# Minibinder designs against the minor curlin subunit

The target is the minor curlin subunit from Castellaniella.

Target sequence: MMNATFLFRTRPPVGRACLRLGLAALLGAIPLAGHGASPDLSMPGELPPQELTHLGVQAHIAQRGAMNTGEITQKGADSAASILQDGLHNRADTSQSGVGNTAVIQQAGVNNEAQIIQAGMGIWGEIHQTGLSNRGRLEQYASNSYANLNQVGSFNQLSVTLTTPGPLAPITQIGSGLKLSVYR

Starting binder sequence: MKNKVKIEVVEEGDETYLVYTIIDEDGDESTIEIAIYDEDDLDEYYEGLERQAKDPGEITLRLK

This is the structural model for those sequences.
């Protein structure tokens, strides 16, 4: 349930739906899970599929299960964010500023937490988590950076901060209780 | 009683992986896999992990 902040999207009626999609985005903690019935994709009424704003930003949140929280904040133009959560008590947050950035968070399991922060142009970042209580954080402050982070298992922590452009080698943590920090 | 650490370079098809494995006293393994696309990066990542293997509880890599 979650809150894709509409920030940059759509218009009424969709506007309200978008804020609330926030609902998807922001609906919250009590997603009346049966509310929109099954696949959450139906939630927002319309997808302003997302009818691109004239600035071209796109945000999509899909949630299955209960008590998942997702939030997308976008400033600027031509950025895209996607949050997919399946399970219980997962939390995801993306914040993008600038142009042409892409952020993807996918979580499966329980109590996983992921955050992507991007500032610049042409940035691509992904966090994928499967399991229990994994925490992932990706901060990208340089244009044209790329990162792909994967966590599988329990209680793993992964924090990546990129201040120079170019791709970071994809990283996968598998196990229990691993803690990795990367700075570039 | 110490955890053991392995650092391996693994090739699968066209892809090269740097695999850092921590094995605890019970034999349980936890791994970090880094997919290497540019072989110039391999040495940098390997040396960073090797330095950390002396104290593998919490790993920090500072890359150029």

All structures and outcomes here are computed predictions, not laboratory measurements.

## The binder's third and fourth strands

The starting binder serves as the template, the best design so far. The first design changes S to F at position 30 and G to E at position 57. Binder S30, in strand 3, hydrogen-bonds to the backbone of target S176 and packs against L178, while loop residue G57 grazes target K179. Computed binding goes down, with no reliable pose. Phenylalanine's lack of a polar group may matter, though either replacement could be responsible.

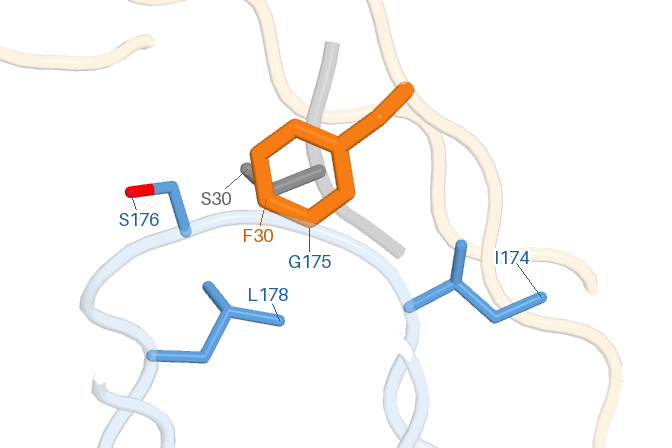
S to F at position 30 near target S176 and L178, with the old side chain gray, the new one orange and target residues blue. In every panel, a dashed line is a polar contact in that particular model; a bond that most other predictions lack is treated as absent in the text.

In strand 4, E to D at position 58 accompanies L to F at position 61. E58 forms a salt bridge with target K179; L61 rests on target L180 and V182 and pairs with the backbone of S181 and Y183. Computed binding falls, and the complex becomes uncertain. Aspartate may be too short for the bridge, or the ring too bulky.

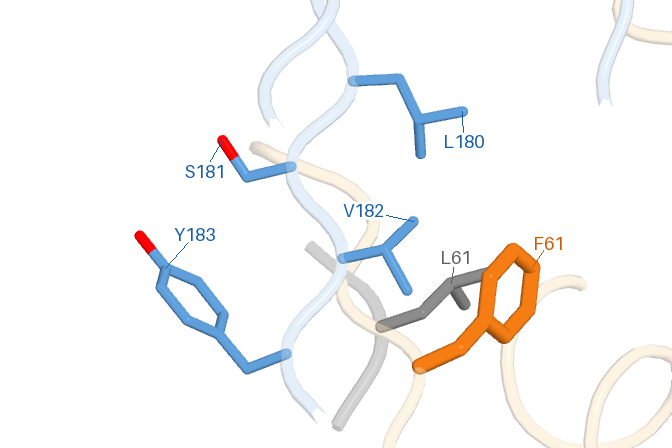
L to F at position 61, beside target L180 through Y183.

Next come T to N at position 60, which lies against target Y183, and L to I at position 61, over L180 and V182. This lowers computed binding and leaves no dependable placement. Asparagine favors strands less than threonine does, and isoleucine's different branching may disturb the packing.

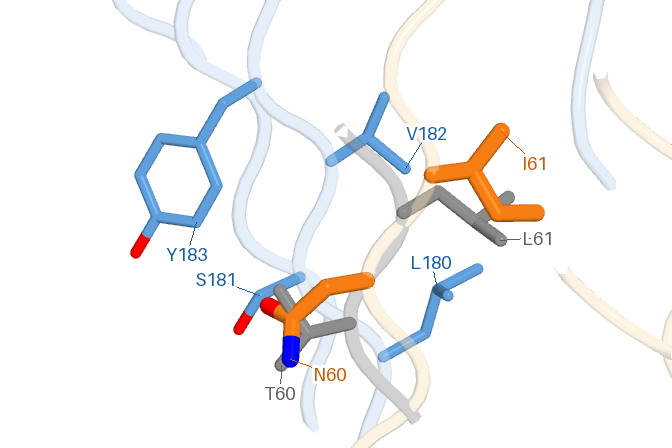
T to N at position 60 and L to I at position 61, with target L180 through Y183.

Another design pairs T to E at position 60, facing target Y183, with L to A at position 63. L63 contacts target V182 and R184 and bonds to the Y183 backbone. Computed binding drops without a clear pose, perhaps because alanine removes hydrophobic surface from the strand's end.

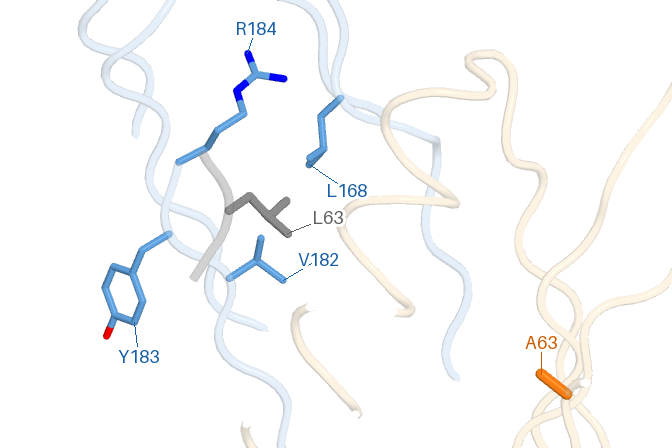
L to A at position 63, near target V182, Y183 and R184.

## Around target A169 and P170

I to V at position 34 comes with Y to I at position 37. Strand 3 residue I34 brushes target A169, P170 and I171, and loop residue Y37 lies on P170. Computed binding goes down, and the model cannot place the binder reliably. Both side chains shrink, which may leave this patch poorly covered.

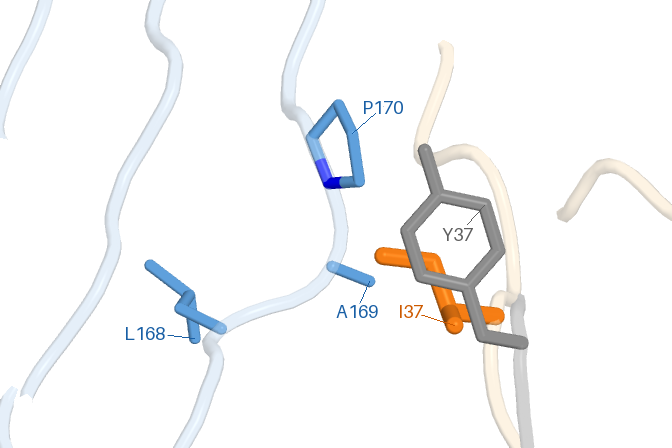
Y to I at position 37, beside target L168, A169 and P170.

S to V at position 30, next to target S176 and L178, is combined with Y to I at position 45, a helix residue resting on target A169. The result is lower computed binding and no settled pose. Each replacement removes a hydroxyl, and one also removes a ring; their effects cannot be separated.

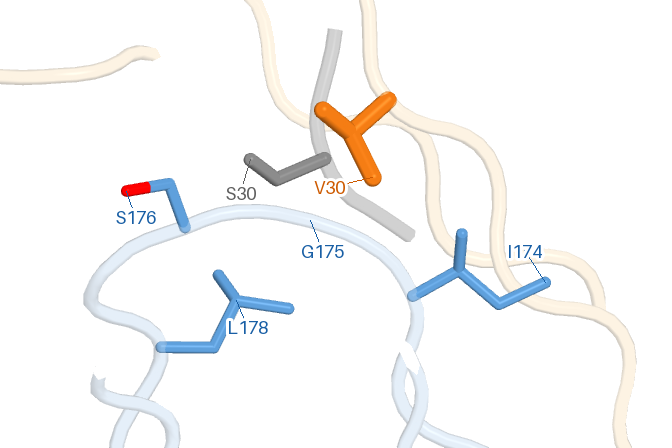
S to V at position 30, near target G175, S176 and L178.

## Side chains along the paired strands

This design takes I to R at position 34, lightly touching target A169 through I171, and L to F at position 63, against V182 and R184. Computed binding declines, with the pose unresolved. Arginine brings charge to a nonpolar patch, and phenylalanine may not fit leucine's space.

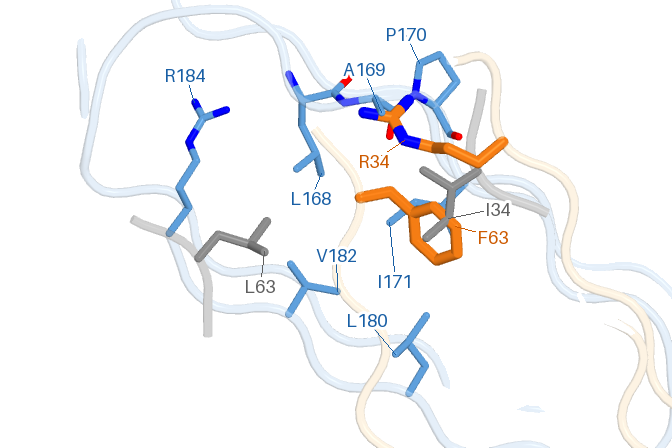
I to R at position 34 and L to F at position 63, with target I171, L180 and V182.

I to V at position 34, beside target I171, returns alongside I to F at position 59. I59, in strand 4, packs against target L180 and hydrogen-bonds with the backbone of K179 and S181. Down goes computed binding, and no trustworthy complex emerges. The ring may crowd the strand pairing, although valine could contribute.

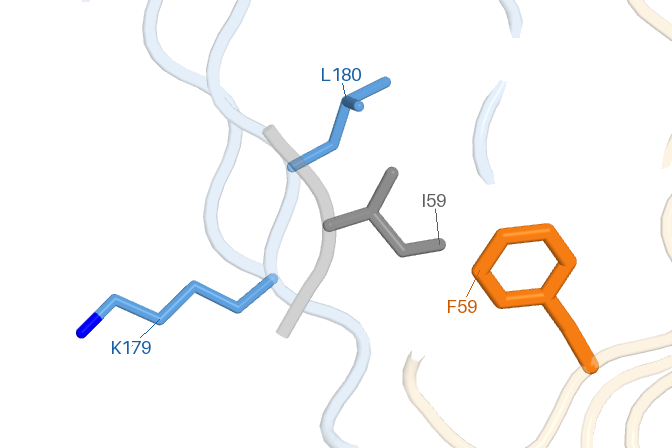
I to F at position 59, next to target K179 and L180.

Strand 3 receives E to M at position 33 and A to I at position 35. E33 pairs with the backbone of target T172, and A35 both pairs with and rests on P170. Computed binding is essentially unchanged, so the template stays. The new residues keep the same contacts, probably because these depend largely on the main chain.

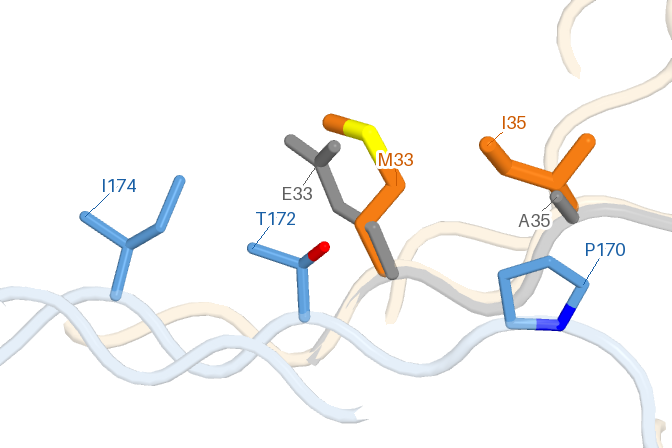
E to M at position 33 and A to I at position 35, with target P170, T172 and I174.

L to F at position 61, over target L180 and V182, now joins K to E at position 64, the terminal residue that skims target R184. Computed binding goes down and the placement is doubtful. Two declines share F61, which casts suspicion on the ring without isolating it.

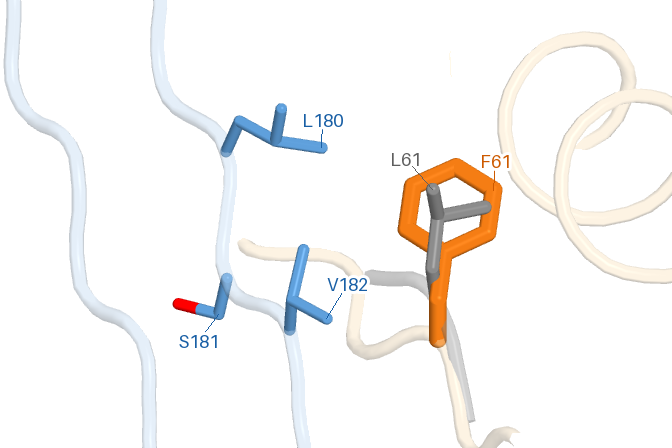
L to F at position 61, facing target L180, S181 and V182.

The next replacements are T to S at position 31, backbone-paired with target I174, and I to W at position 59, against L180. They reduce computed binding, giving no firm pose. Both remove a beta-branched residue, a type that favors strands, and tryptophan adds considerable bulk.

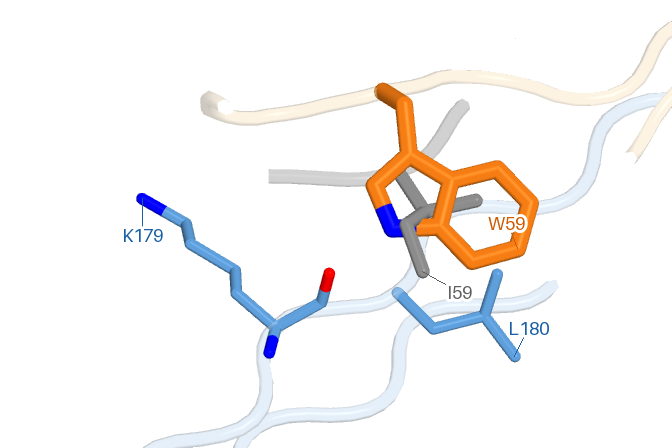
I to W at position 59, beside target K179 and L180.

Y to F at position 45, on target A169, is tested with R to K at position 62, on target Y183. Computed binding slips, and the binder has no well-defined position. The contacts do not explain why such conservative changes matter.

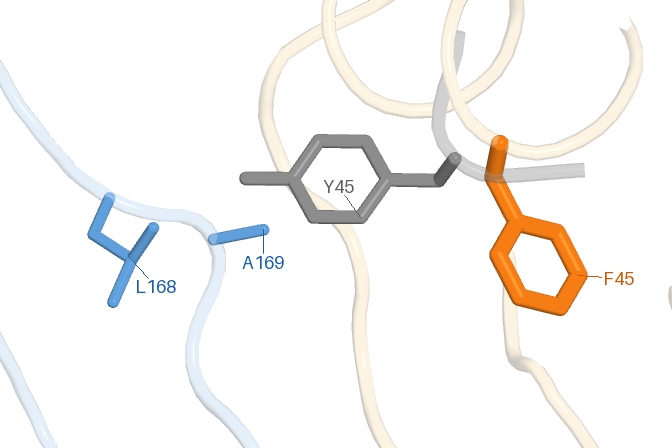
Y to F at position 45, near target L168 and A169.

L to K at position 61 and L to F at position 63 alter both leucines that flank target V182. Computed binding is lower, with no credible pose. Burying lysine against target L180 and V182 is probably costly, and F63 may add strain.

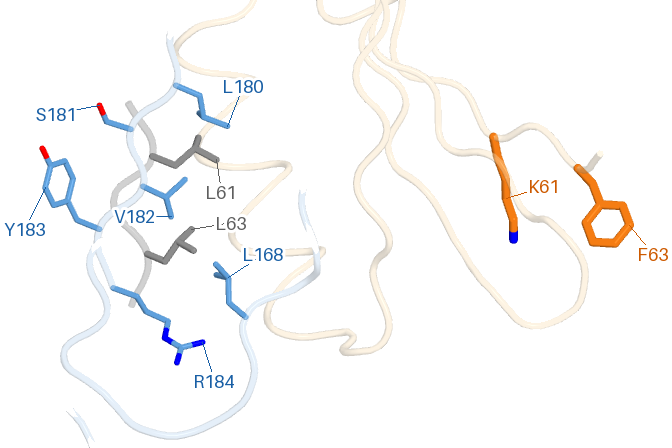
L to K at position 61 and L to F at position 63, along target L180 through R184.

## The flanks of the strand interface

One design makes S to H at position 30, which contacts target S176 and L178, and E to I at position 33, paired with target T172. Computed binding goes up, and this becomes the template. The pose shifts: H30 retains the S176 hydrogen bond and packs against G175, S176 and L178, while I33 keeps its backbone pairing. Binder Y17 gains contact with target L23, and E58 loses its salt bridge. Histidine offers a ring and a polar group together, unlike phenylalanine or valine, and isoleucine may stabilize the strand; neither earns sole credit.

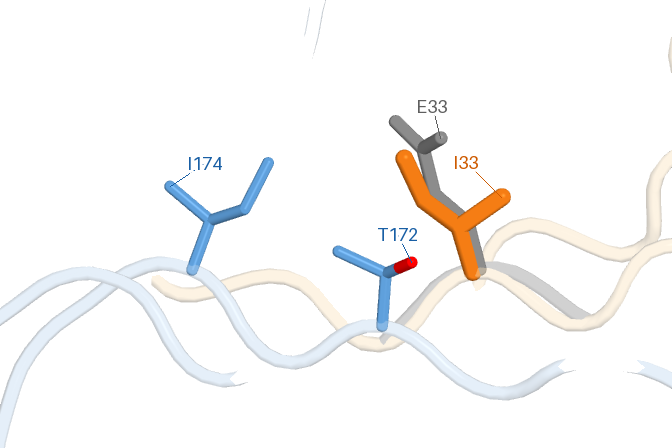
E to I at position 33, with target T172 and I174.

On this template, E to D at position 11, a strand 1 residue grazing target R9, accompanies L to A at position 63, against V182 and R184. Computed binding falls sharply and a reliable pose is lost. Since E11 makes so little contact, the missing leucine is the likelier cause.

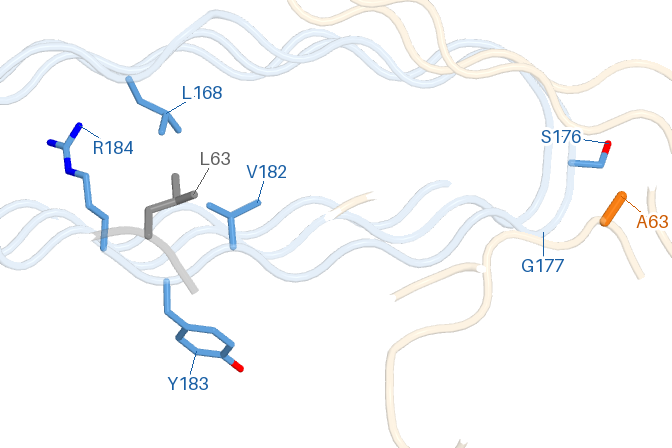
L to A at position 63, with target V182, Y183 and R184.

D to E at position 41 is paired with G to F at position 57. Helix residue D41 has no consistent target contact, and G57 only skims target K179. Computed binding rises greatly, and both replacements enter the template. In a shifted pose, F57 packs against target L178 and forms a backbone hydrogen bond with K179, while E41 brushes P167 and A169. F57 plausibly matters more, extending the strand pairing and covering a leucine that glutamate at 57 would suit poorly.

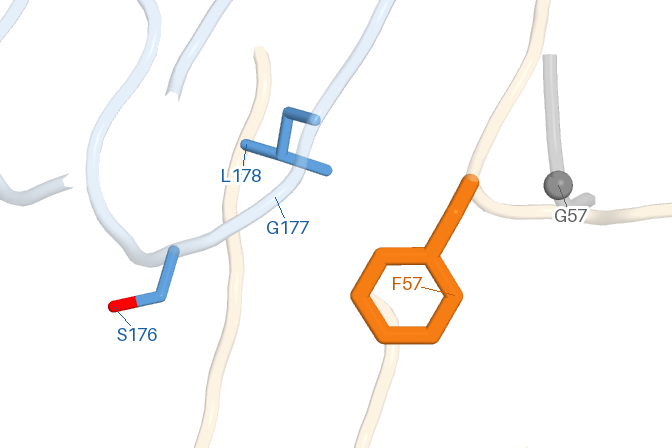
G to F at position 57, near target S176, G177 and L178.

Y to F at position 17, a strand 2 residue now without steady target contact, comes with I to Q at position 59, on target L180. A large drop in computed binding follows, with no dependable pose. Polar glutamine probably covers L180 poorly; the earlier declines with rings here suggest that shape also matters.

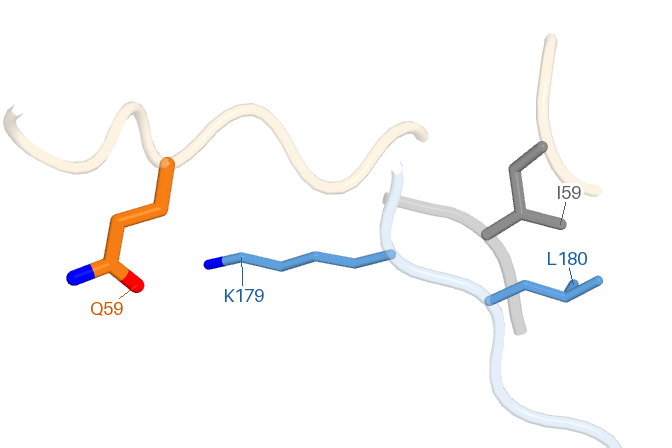
I to Q at position 59, beside target K179 and L180.

I to F at position 34, barely reaching target A169 through I171, is combined with Y to R at position 37, on P170. Computed binding goes up, and the template takes both. The pose moves again: F34 packs against target I171 and L180, and binder I32 gains L178. R37 lies against target P167 and hydrogen-bonds to its backbone, despite the like charge of target R184 nearby. The ring may fill nonpolar space that valine cannot reach and arginine does not suit, though R37 could share the credit.

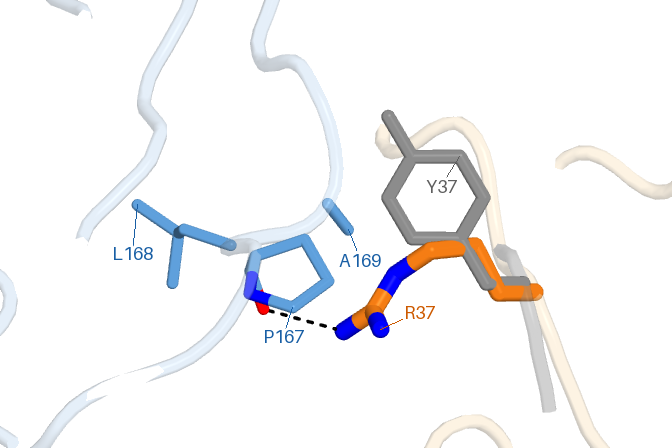
Y to R at position 37, with target P167, L168 and A169.

## What the target favors

The best design carries H30, I33, F34, R37, E41 and F57. Its computed binding is far above that of the starting binder, and its interface is confidently predicted.

Final binder sequence: MKNKVKIEVVEEGDETYLVYTIIDEDGDEHTIIFAIRDEDELDEYYEGLERQAKDPFEITLRLK

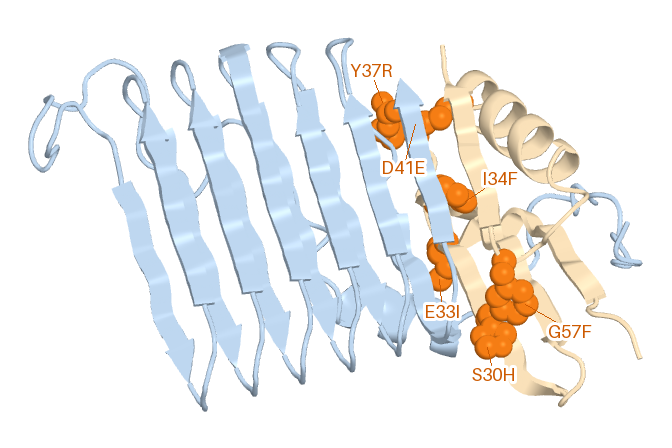
The final complex, with the target pale blue, the binder pale orange and the changed side chains as orange spheres.

The predictions favor two binder strands paired with the target backbone: positions 31, 33 and 35 along target P170 to I174, and positions 57, 59, 61 and 63 along K179 to Y183. Hydrophobic I32, F34, F57, I59, L61 and L63 cover target I171, L178, L180 and V182. Binder T60 and R62 rest on target Y183, and E58 again forms its salt bridge with K179.

At the edges, the models favor H30 and R37, which combine packing with hydrogen bonds to the target backbone. Position 33 accommodates nonpolar side chains, with I33 reaching target L27, and position 35 accepts alanine or isoleucine.

The predictions argue for keeping I59, L61 and L63 and avoiding rings there, as well as polar residues at 59 or 61 and truncation at 63. Aromatic bulk appears better placed at 34 and 57. Because every design changes two residues, these preferences remain inferences.